Side-chain substitutions in an antibody Fv against a bacterial transcriptional regulator

The target was a bacterial transcriptional regulator, or possibly one domain of it: MKYQSIYNRLRRIEGQIRGIEEMVSKERSEADIVIQLEAVKSSVASTITSLFESSIKAESGRGKAESDKKMVQIEEEKLESLLKMIKKS

The starting Fv, with its heavy chain (HC) and light chain (LC) each numbered sequentially: VH: EVQLVESGGGLVQPGGSLRLSCAASGFTISSYGMHWVRQAPGKGLEWVAVIWLKDGITAYADSVKGRFTISADTSKNTAYLQMNSLRAEDTAVYYCARDDERKGYAIDYWGQGTLVTVSS VL: DIQMTQSPSSLSASVGDRVTITCRASQDIVNYLAWYQQKPGKAPKLLIYSATLLESGVPSRFSGSGSGTDFTLTISSLQPEDFATYYCQQYLDDPYTFGQGTKVEIK

Here is the predicted structure of the unmutated complex.
């Protein structure tokens, strides 16, 4: 599947949210609940980053790394589109 | 009481096959992820495979892809690891383990393991 | 693949000491980090999940901290029964890799 890693990350976020629902229903401490909510927030941000990186690599193709620096090529229009999506989040 | 009991380990020659079983009790495997994790003698833990029946998802470590197959039979509440084309480096204690969705799929229970020895 | 590097590989400490074990991920794993204890001849046992949450039945002297790439397991007052090997594991992405382990010896 093209987005297998993204799908797996989304499954983990879904599971964490269900765990938080259980923590709320069992009246766990606010501190514990907040820690888990912050983890969900970070997981979503990480997923967005992973999707963005996948999109950039697809534009550049495989094996474009040169020397000690990893370089990618991307069409300007694609880059602008991705940047607009990031600004909106 | 959550229990996981592995069986099917033994001595096998290189190139041979074995099927490991993990009989679960105290929970229904269809609601959890079932993992295999191995430990070579005197070595650390190496994750091998997982199955999430609810989602129809499997994953494998690169070292076993194409040779091992994880599966489960919900009517017997049992997970399996079919190991083919065995190599000496597959010698290990094989643990069955379950994860918990509520813990973000962290492994929370382990069996006691079954020894697989691959030797000429 | 995400590599998990534990430090130290082994340590010796006295009963009552505060012990810390670190685990570093090769990329951001958020808080999808678990700590396990394994005693000789036994299966591993979950201590900490989600980097900081104590598993039910685990003594309160165990605690976890960190997020992202740097994580720590702390035993606030080492007890004789804490002689074991400790492993971290990331469970963000497959393969769900373990650290190489830290052997804790009670002096």

All structures and effects on binding were predicted rather than measured, and are at best plausible estimates.

Design 1. LC valine 30, which lay in CDR-L1 against target Ala39 and Ser42, was changed to threonine. The result was level with the starting Fv, which remained the reference, the best design so far and the basis for the next substitution. Thr30 kept the contact with Ser42 but lost Ala39. Threonine has nearly the shape of valine, which probably made the exchange of a methyl for a hydroxyl tolerable.

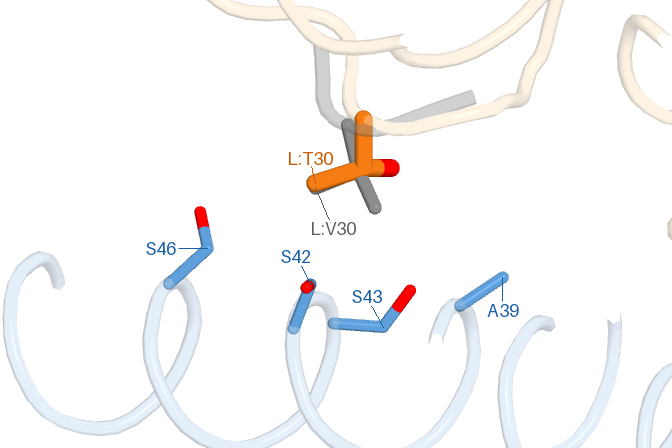
LC valine 30 (gray) to threonine (orange), with target Ala39, Ser42, Ser43 and Ser46 (blue). Throughout, dashed lines are the polar contacts of just the one model drawn; the discussion ignores those that don't recur across predictions.

Design 2. LC serine 50, a CDR-L2 residue that only grazed target Gln36, was changed to histidine. Predicted stability was essentially unchanged, and serine was kept. The imidazole ring rested against target Gln16, so there appeared to be room for a larger side chain, although this added contact brought no evident benefit.

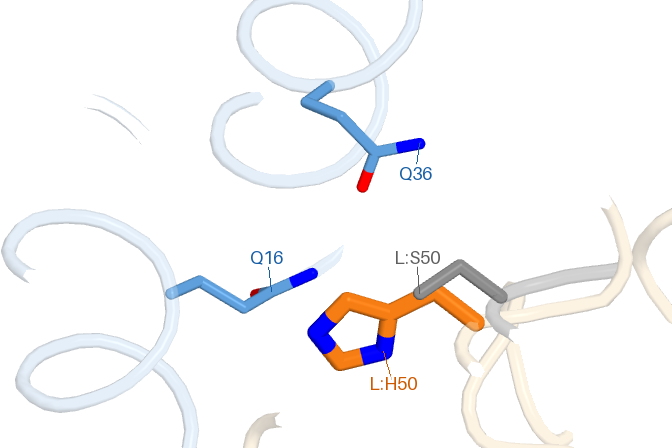
LC serine 50 to histidine, with target Gln16 and Gln36.

Design 3. LC asparagine 31 in CDR-L1 was changed to leucine. The asparagine had hydrogen-bonded to target Gln16 and touched target Ala39. The design was comparable to the reference by the score and was set aside. Leu31 retained the Ala39 contact but could not form the hydrogen bond, which may have been worth little more than the bonds to water that it replaced.

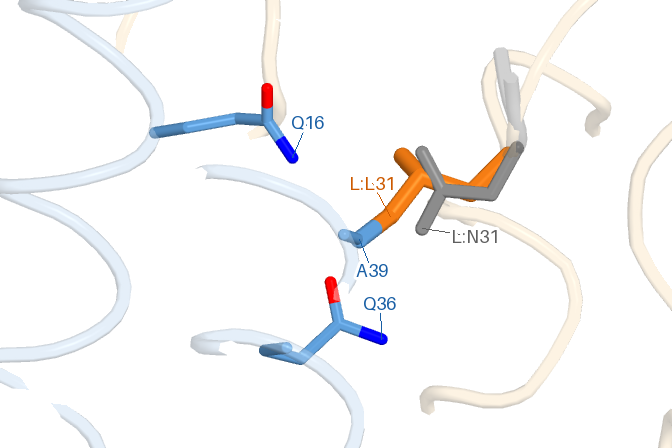
LC asparagine 31 to leucine, with target Gln16, Gln36 and Ala39.

Design 4. LC serine 50, with its marginal contact to target Gln36, was changed to arginine. This substitution was predicted to destabilize the complex and was dropped. The modelled arrangement was too uncertain for contacts to be assigned. Since histidine had been tolerated, the greater length of arginine or its full positive charge, facing an arginine-rich site, may have been responsible.

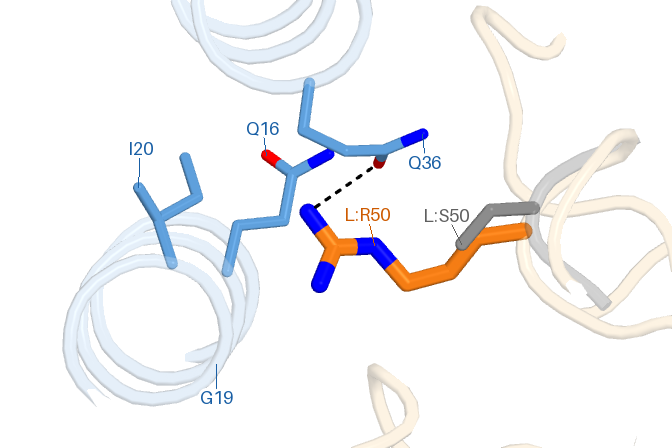
LC serine 50 to arginine, with target Gln16, Gly19, Ile20 and Gln36.

Design 5. LC leucine 53, which leaned on target Gln36 from CDR-L2, was changed to glutamine. The predicted effect was neutral, and leucine stayed. Gln53 lay against the same target residue, suggesting that an uncharged side chain of similar size could serve here even with a polar tip.

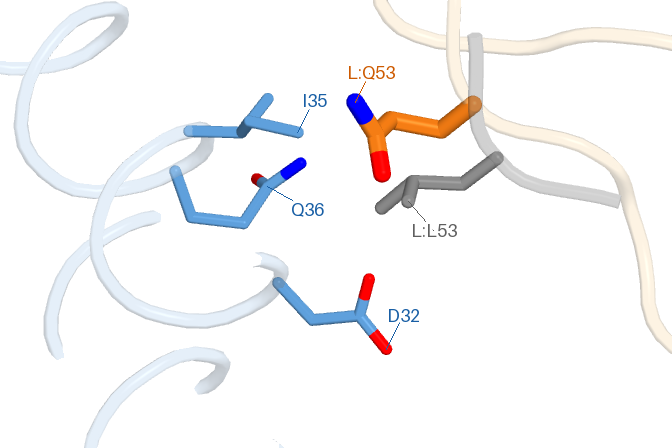
LC leucine 53 to glutamine, with target Asp32, Ile35 and Gln36.

Design 6. HC arginine 102 in CDR-H3 was changed to lysine. The arginine had lain against target Arg18 and formed a salt bridge with target Glu22. The design was neither superior nor inferior by the score, so the reference stood. Lys102 merely brushed target Gly15, Gly19 and Glu22. The lost salt bridge apparently contributed little, as is common for ion pairs open to solvent.

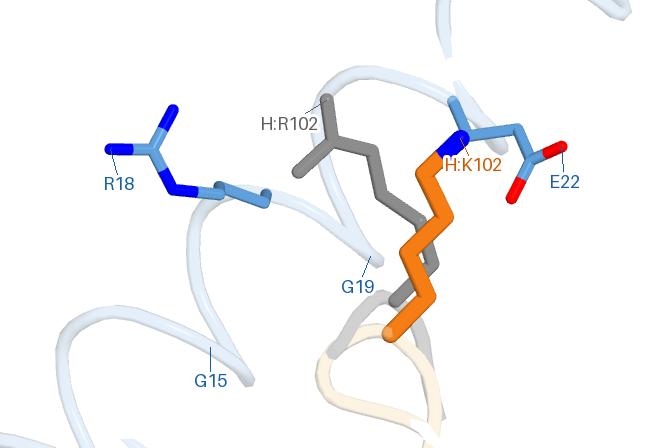
HC arginine 102 to lysine, with target Gly15, Arg18, Gly19 and Glu22.

Design 7. HC arginine 102, the partner of target Arg18 and Glu22, was changed to valine. The complex was predicted to be about as stable as before, and arginine was retained. Val102 made nonpolar contact with target Arg18 and Gly19. Together with the lysine result, this implied that the position required neither a positive charge nor a long side chain.

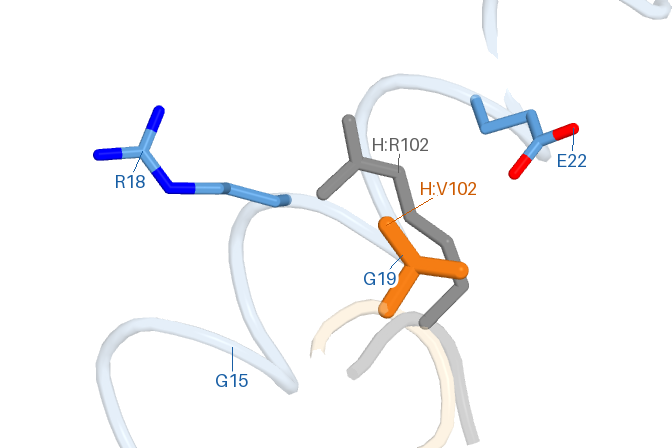
HC arginine 102 to valine, with target Gly15, Arg18, Gly19 and Glu22.

Design 8. LC leucine 53, in contact with target Gln36, was changed to lysine. The design was inferior by the score and was discarded. The Fv could not be placed reliably on the target, so contacts offered no explanation. The tolerance of glutamine pointed to charge rather than polarity, perhaps through repulsion by nearby target Arg28 or the cost of stripping water from the ammonium group.

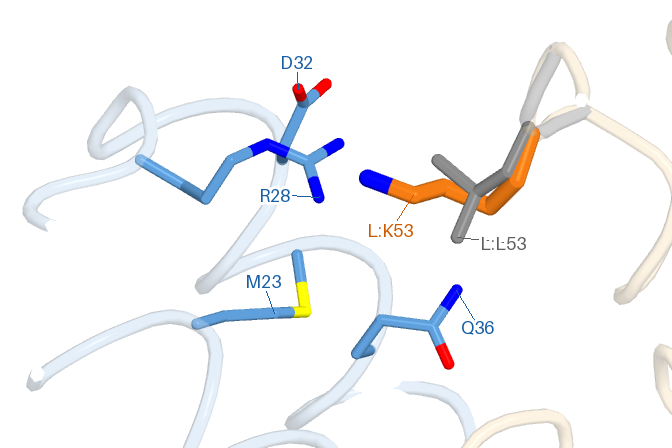
LC leucine 53 to lysine, laid onto the pose of the reference, with target Met23, Arg28, Asp32 and Gln36.

Design 9. LC tyrosine 96 in CDR-L3, which both touched and hydrogen-bonded to target Arg12, was changed to phenylalanine. No appreciable change in stability was predicted, and the substitution was not adopted. The ring stayed against Arg12 without the hydrogen bond, while elsewhere HC Asp55 gained one to target Tyr7. Either the hydroxyl was dispensable or the two changes offset each other.

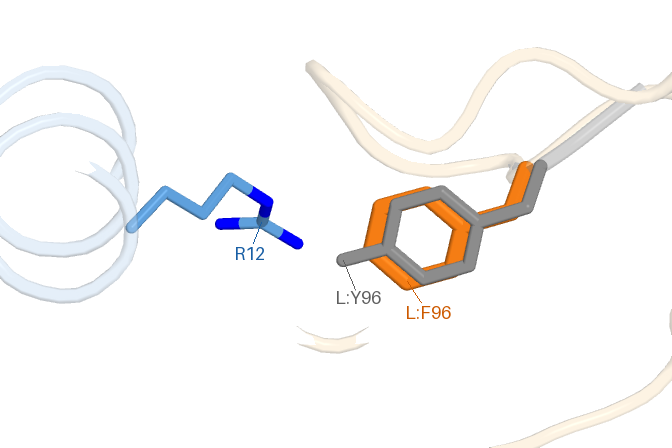
LC tyrosine 96 to phenylalanine, with target Arg12.

Design 10. LC valine 30, next to target Ala39 and Ser42, was changed to isoleucine. The substitution was predicted to stabilize the complex, and this design became the reference. Ile30 preserved those contacts and also reached target Ser43. Its extra carbon probably covered the small side chains of this helical surface more fully than valine or threonine could. The hydrogen bond from HC Asp55 to target Tyr7 also appeared, though it had accompanied no gain in design 9.

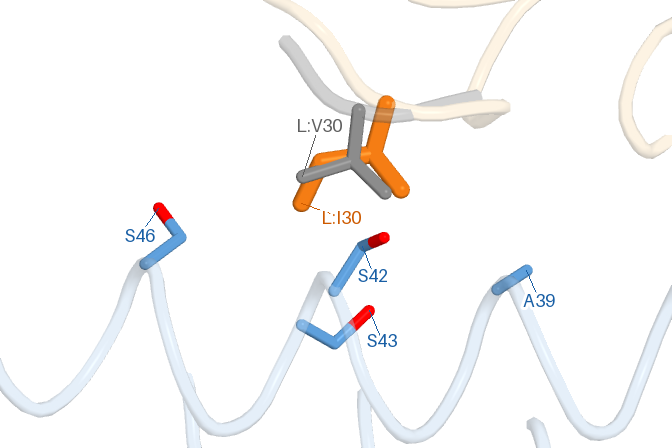
LC valine 30 to isoleucine, with target Ala39, Ser42, Ser43 and Ser46.

Design 11. LC tyrosine 96, still touching and hydrogen-bonded to target Arg12, was changed to phenylalanine, now in the presence of LC Ile30. The design roughly matched the new reference by the score, and tyrosine was kept. Phe96 again maintained the ring contact alone, strengthening the inference that the hydroxyl added little.

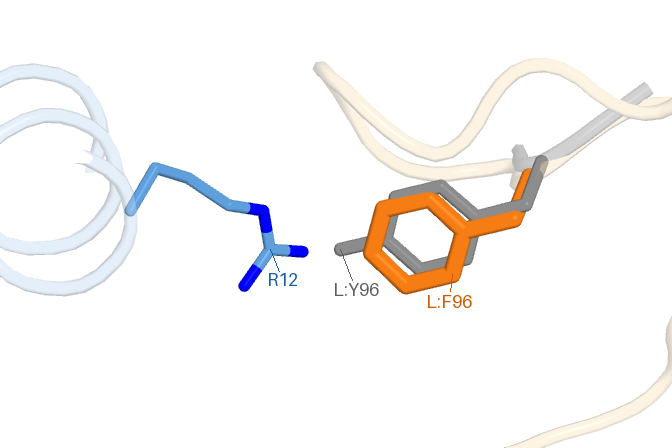
LC tyrosine 96 to phenylalanine, shown beside target Arg12.

Design 12. HC aspartate 55 in CDR-H2 was changed to leucine. The aspartate had formed a salt bridge with target Arg11 and had lain against target Tyr7, accepting a hydrogen bond from it. Leucine was predicted to destabilize the complex and was not carried forward. It touched Arg11, but the polar interactions and the Tyr7 contact were gone. Nonpolar contact apparently could not replace a carboxylate suited to both a guanidinium group and a phenolic hydroxyl.

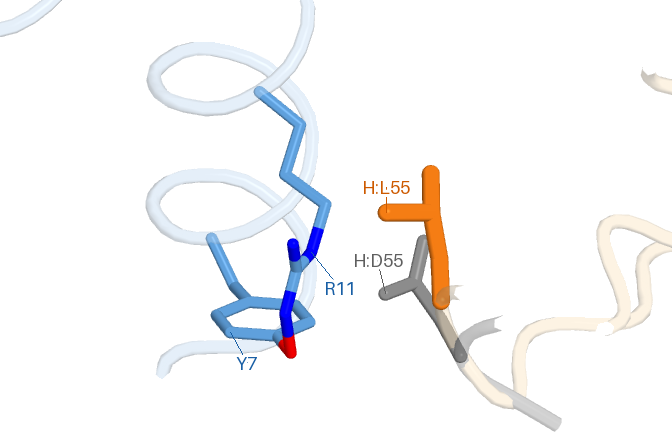
HC aspartate 55 to leucine, with target Tyr7 and Arg11.

Design 13. LC threonine 52 in CDR-L2, hydrogen-bonded to target Gln36, was changed to isoleucine. By the score there was little to separate the design from the reference, which was retained. Ile52 gave up the hydrogen bond and met target Ile35 instead, plausibly an even trade of a polar interaction for a hydrophobic one.

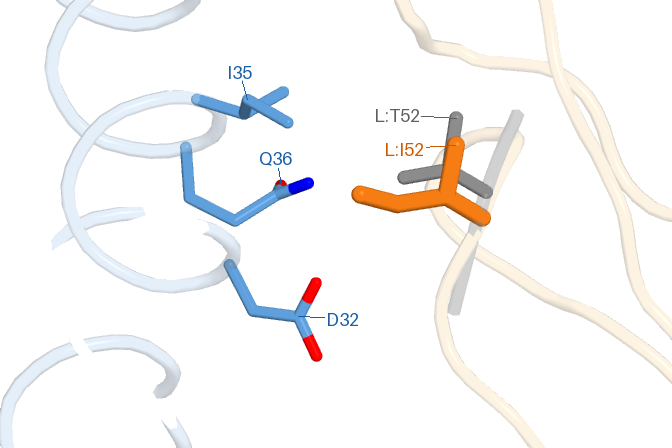
LC threonine 52 to isoleucine, with target Asp32, Ile35 and Gln36.

Design 14. LC leucine 53, which in this reference touched target Met23 as well as Gln36, was changed to lysine. The design was markedly inferior by the score, and leucine remained. As in design 8, no trustworthy geometry emerged. A charged group may have been poorly accommodated where leucine had met the nonpolar methionine, but this could not be confirmed from contacts.

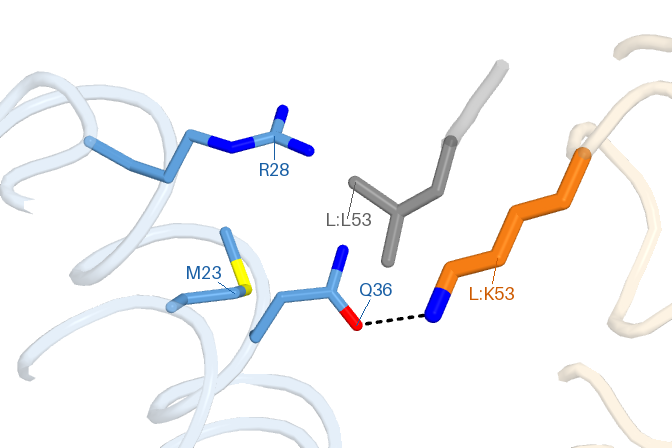
LC leucine 53 to lysine, with target Met23, Arg28 and Gln36.

Design 15. LC tyrosine 91 in CDR-L3, whose backbone hydrogen-bonded to target Arg12, was changed to serine. Superior by the score, this design became the reference, carrying LC Ile30 with it. Ser91 kept the backbone bond, and the differences lay elsewhere. HC Arg102 gained contact with target Arg18 and Gly19, and HC Glu101 was no longer close to the like charge of target Glu14. On the other hand, HC Lys54 approached the like charge of target Arg18, and hydrogen bonds were lost from LC Thr52 to target Gln36 and from LC Tyr96 to target Arg12. Removing the bulky ring may have let the loops settle differently, but these mixed changes did not clearly explain the gain.

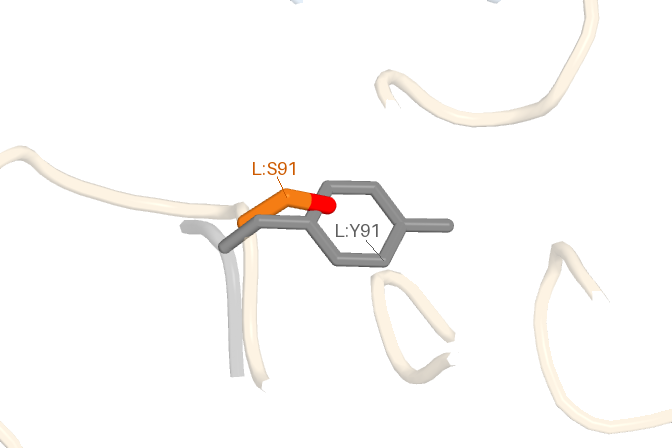
LC tyrosine 91 to serine, with no target residue near enough to be drawn.

Design 16. LC tyrosine 32 in CDR-L1 was changed to phenylalanine. The tyrosine had rested against target Arg12 and Gln16, hydrogen-bonding to Gln16 and to the backbone of Arg12. The substitution was predicted to stabilize the complex and was kept. Phe32 preserved the ring contacts without the hydrogen bonds. The contacts alone did not account for the improvement, although the hydroxyl may have cost more to desolvate than its bonds returned.

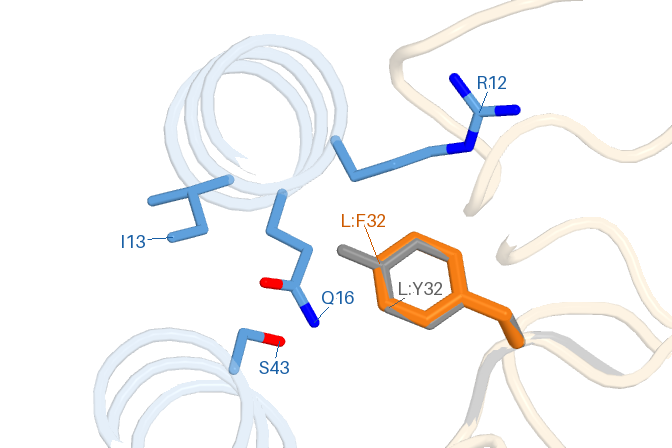
LC tyrosine 32 to phenylalanine, with target Arg12, Ile13, Gln16 and Ser43.

Design 16 was the best overall, with a confidently predicted interface, and was far superior to the starting Fv by the score. It combined three LC substitutions: valine 30 to isoleucine, tyrosine 91 to serine and tyrosine 32 to phenylalanine.

Its sequence was: VH: EVQLVESGGGLVQPGGSLRLSCAASGFTISSYGMHWVRQAPGKGLEWVAVIWLKDGITAYADSVKGRFTISADTSKNTAYLQMNSLRAEDTAVYYCARDDERKGYAIDYWGQGTLVTVSS VL: DIQMTQSPSSLSASVGDRVTITCRASQDIINFLAWYQQKPGKAPKLLIYSATLLESGVPSRFSGSGSGTDFTLTISSLQPEDFATYYCQQSLDDPYTFGQGTKVEIK

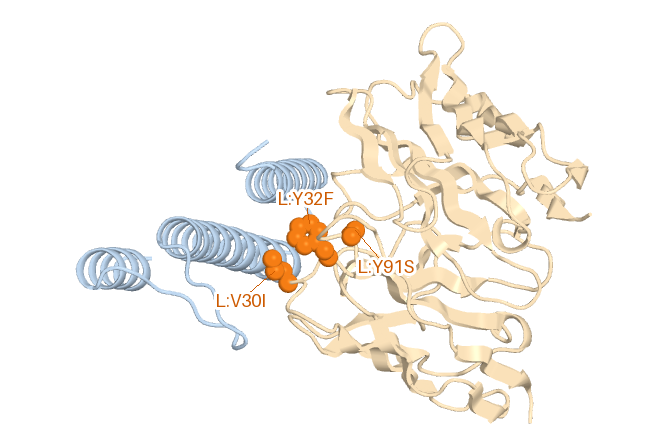
The whole final complex, with the target in pale blue, the Fv in pale orange and the side chains that differ from the start as orange spheres.

Taken together, the predictions favored a binder that met the target's helical arginines with carboxylates and aromatic rings. In the final model HC Asp55 paired with target Arg11, HC Glu101 with target Arg18, LC Asp93 with target Arg9, and LC Asp94 with target Arg12. Of these acids only HC Asp55 was tested, and it was preferred to leucine. HC Trp52 and Tyr105 flanked target Arg11, while target Arg12 lay against HC Tyr105 and LC Phe32 and bonded to the backbone of LC residues 91 and 92.

On the light chain, the predictions favored isoleucine at position 30 against target Ala39, Ser42 and Ser43, phenylalanine over tyrosine at 32, and the small serine over tyrosine at 91. LC position 53 was best left uncharged, with leucine retained beside target Met23 and Gln36. HC position 102 and LC positions 31, 52 and 96 each gave up a polar interaction at no evident predicted cost. The changes to avoid were a hydrophobic replacement for HC Asp55 and long, positively charged side chains at LC positions 50 and 53.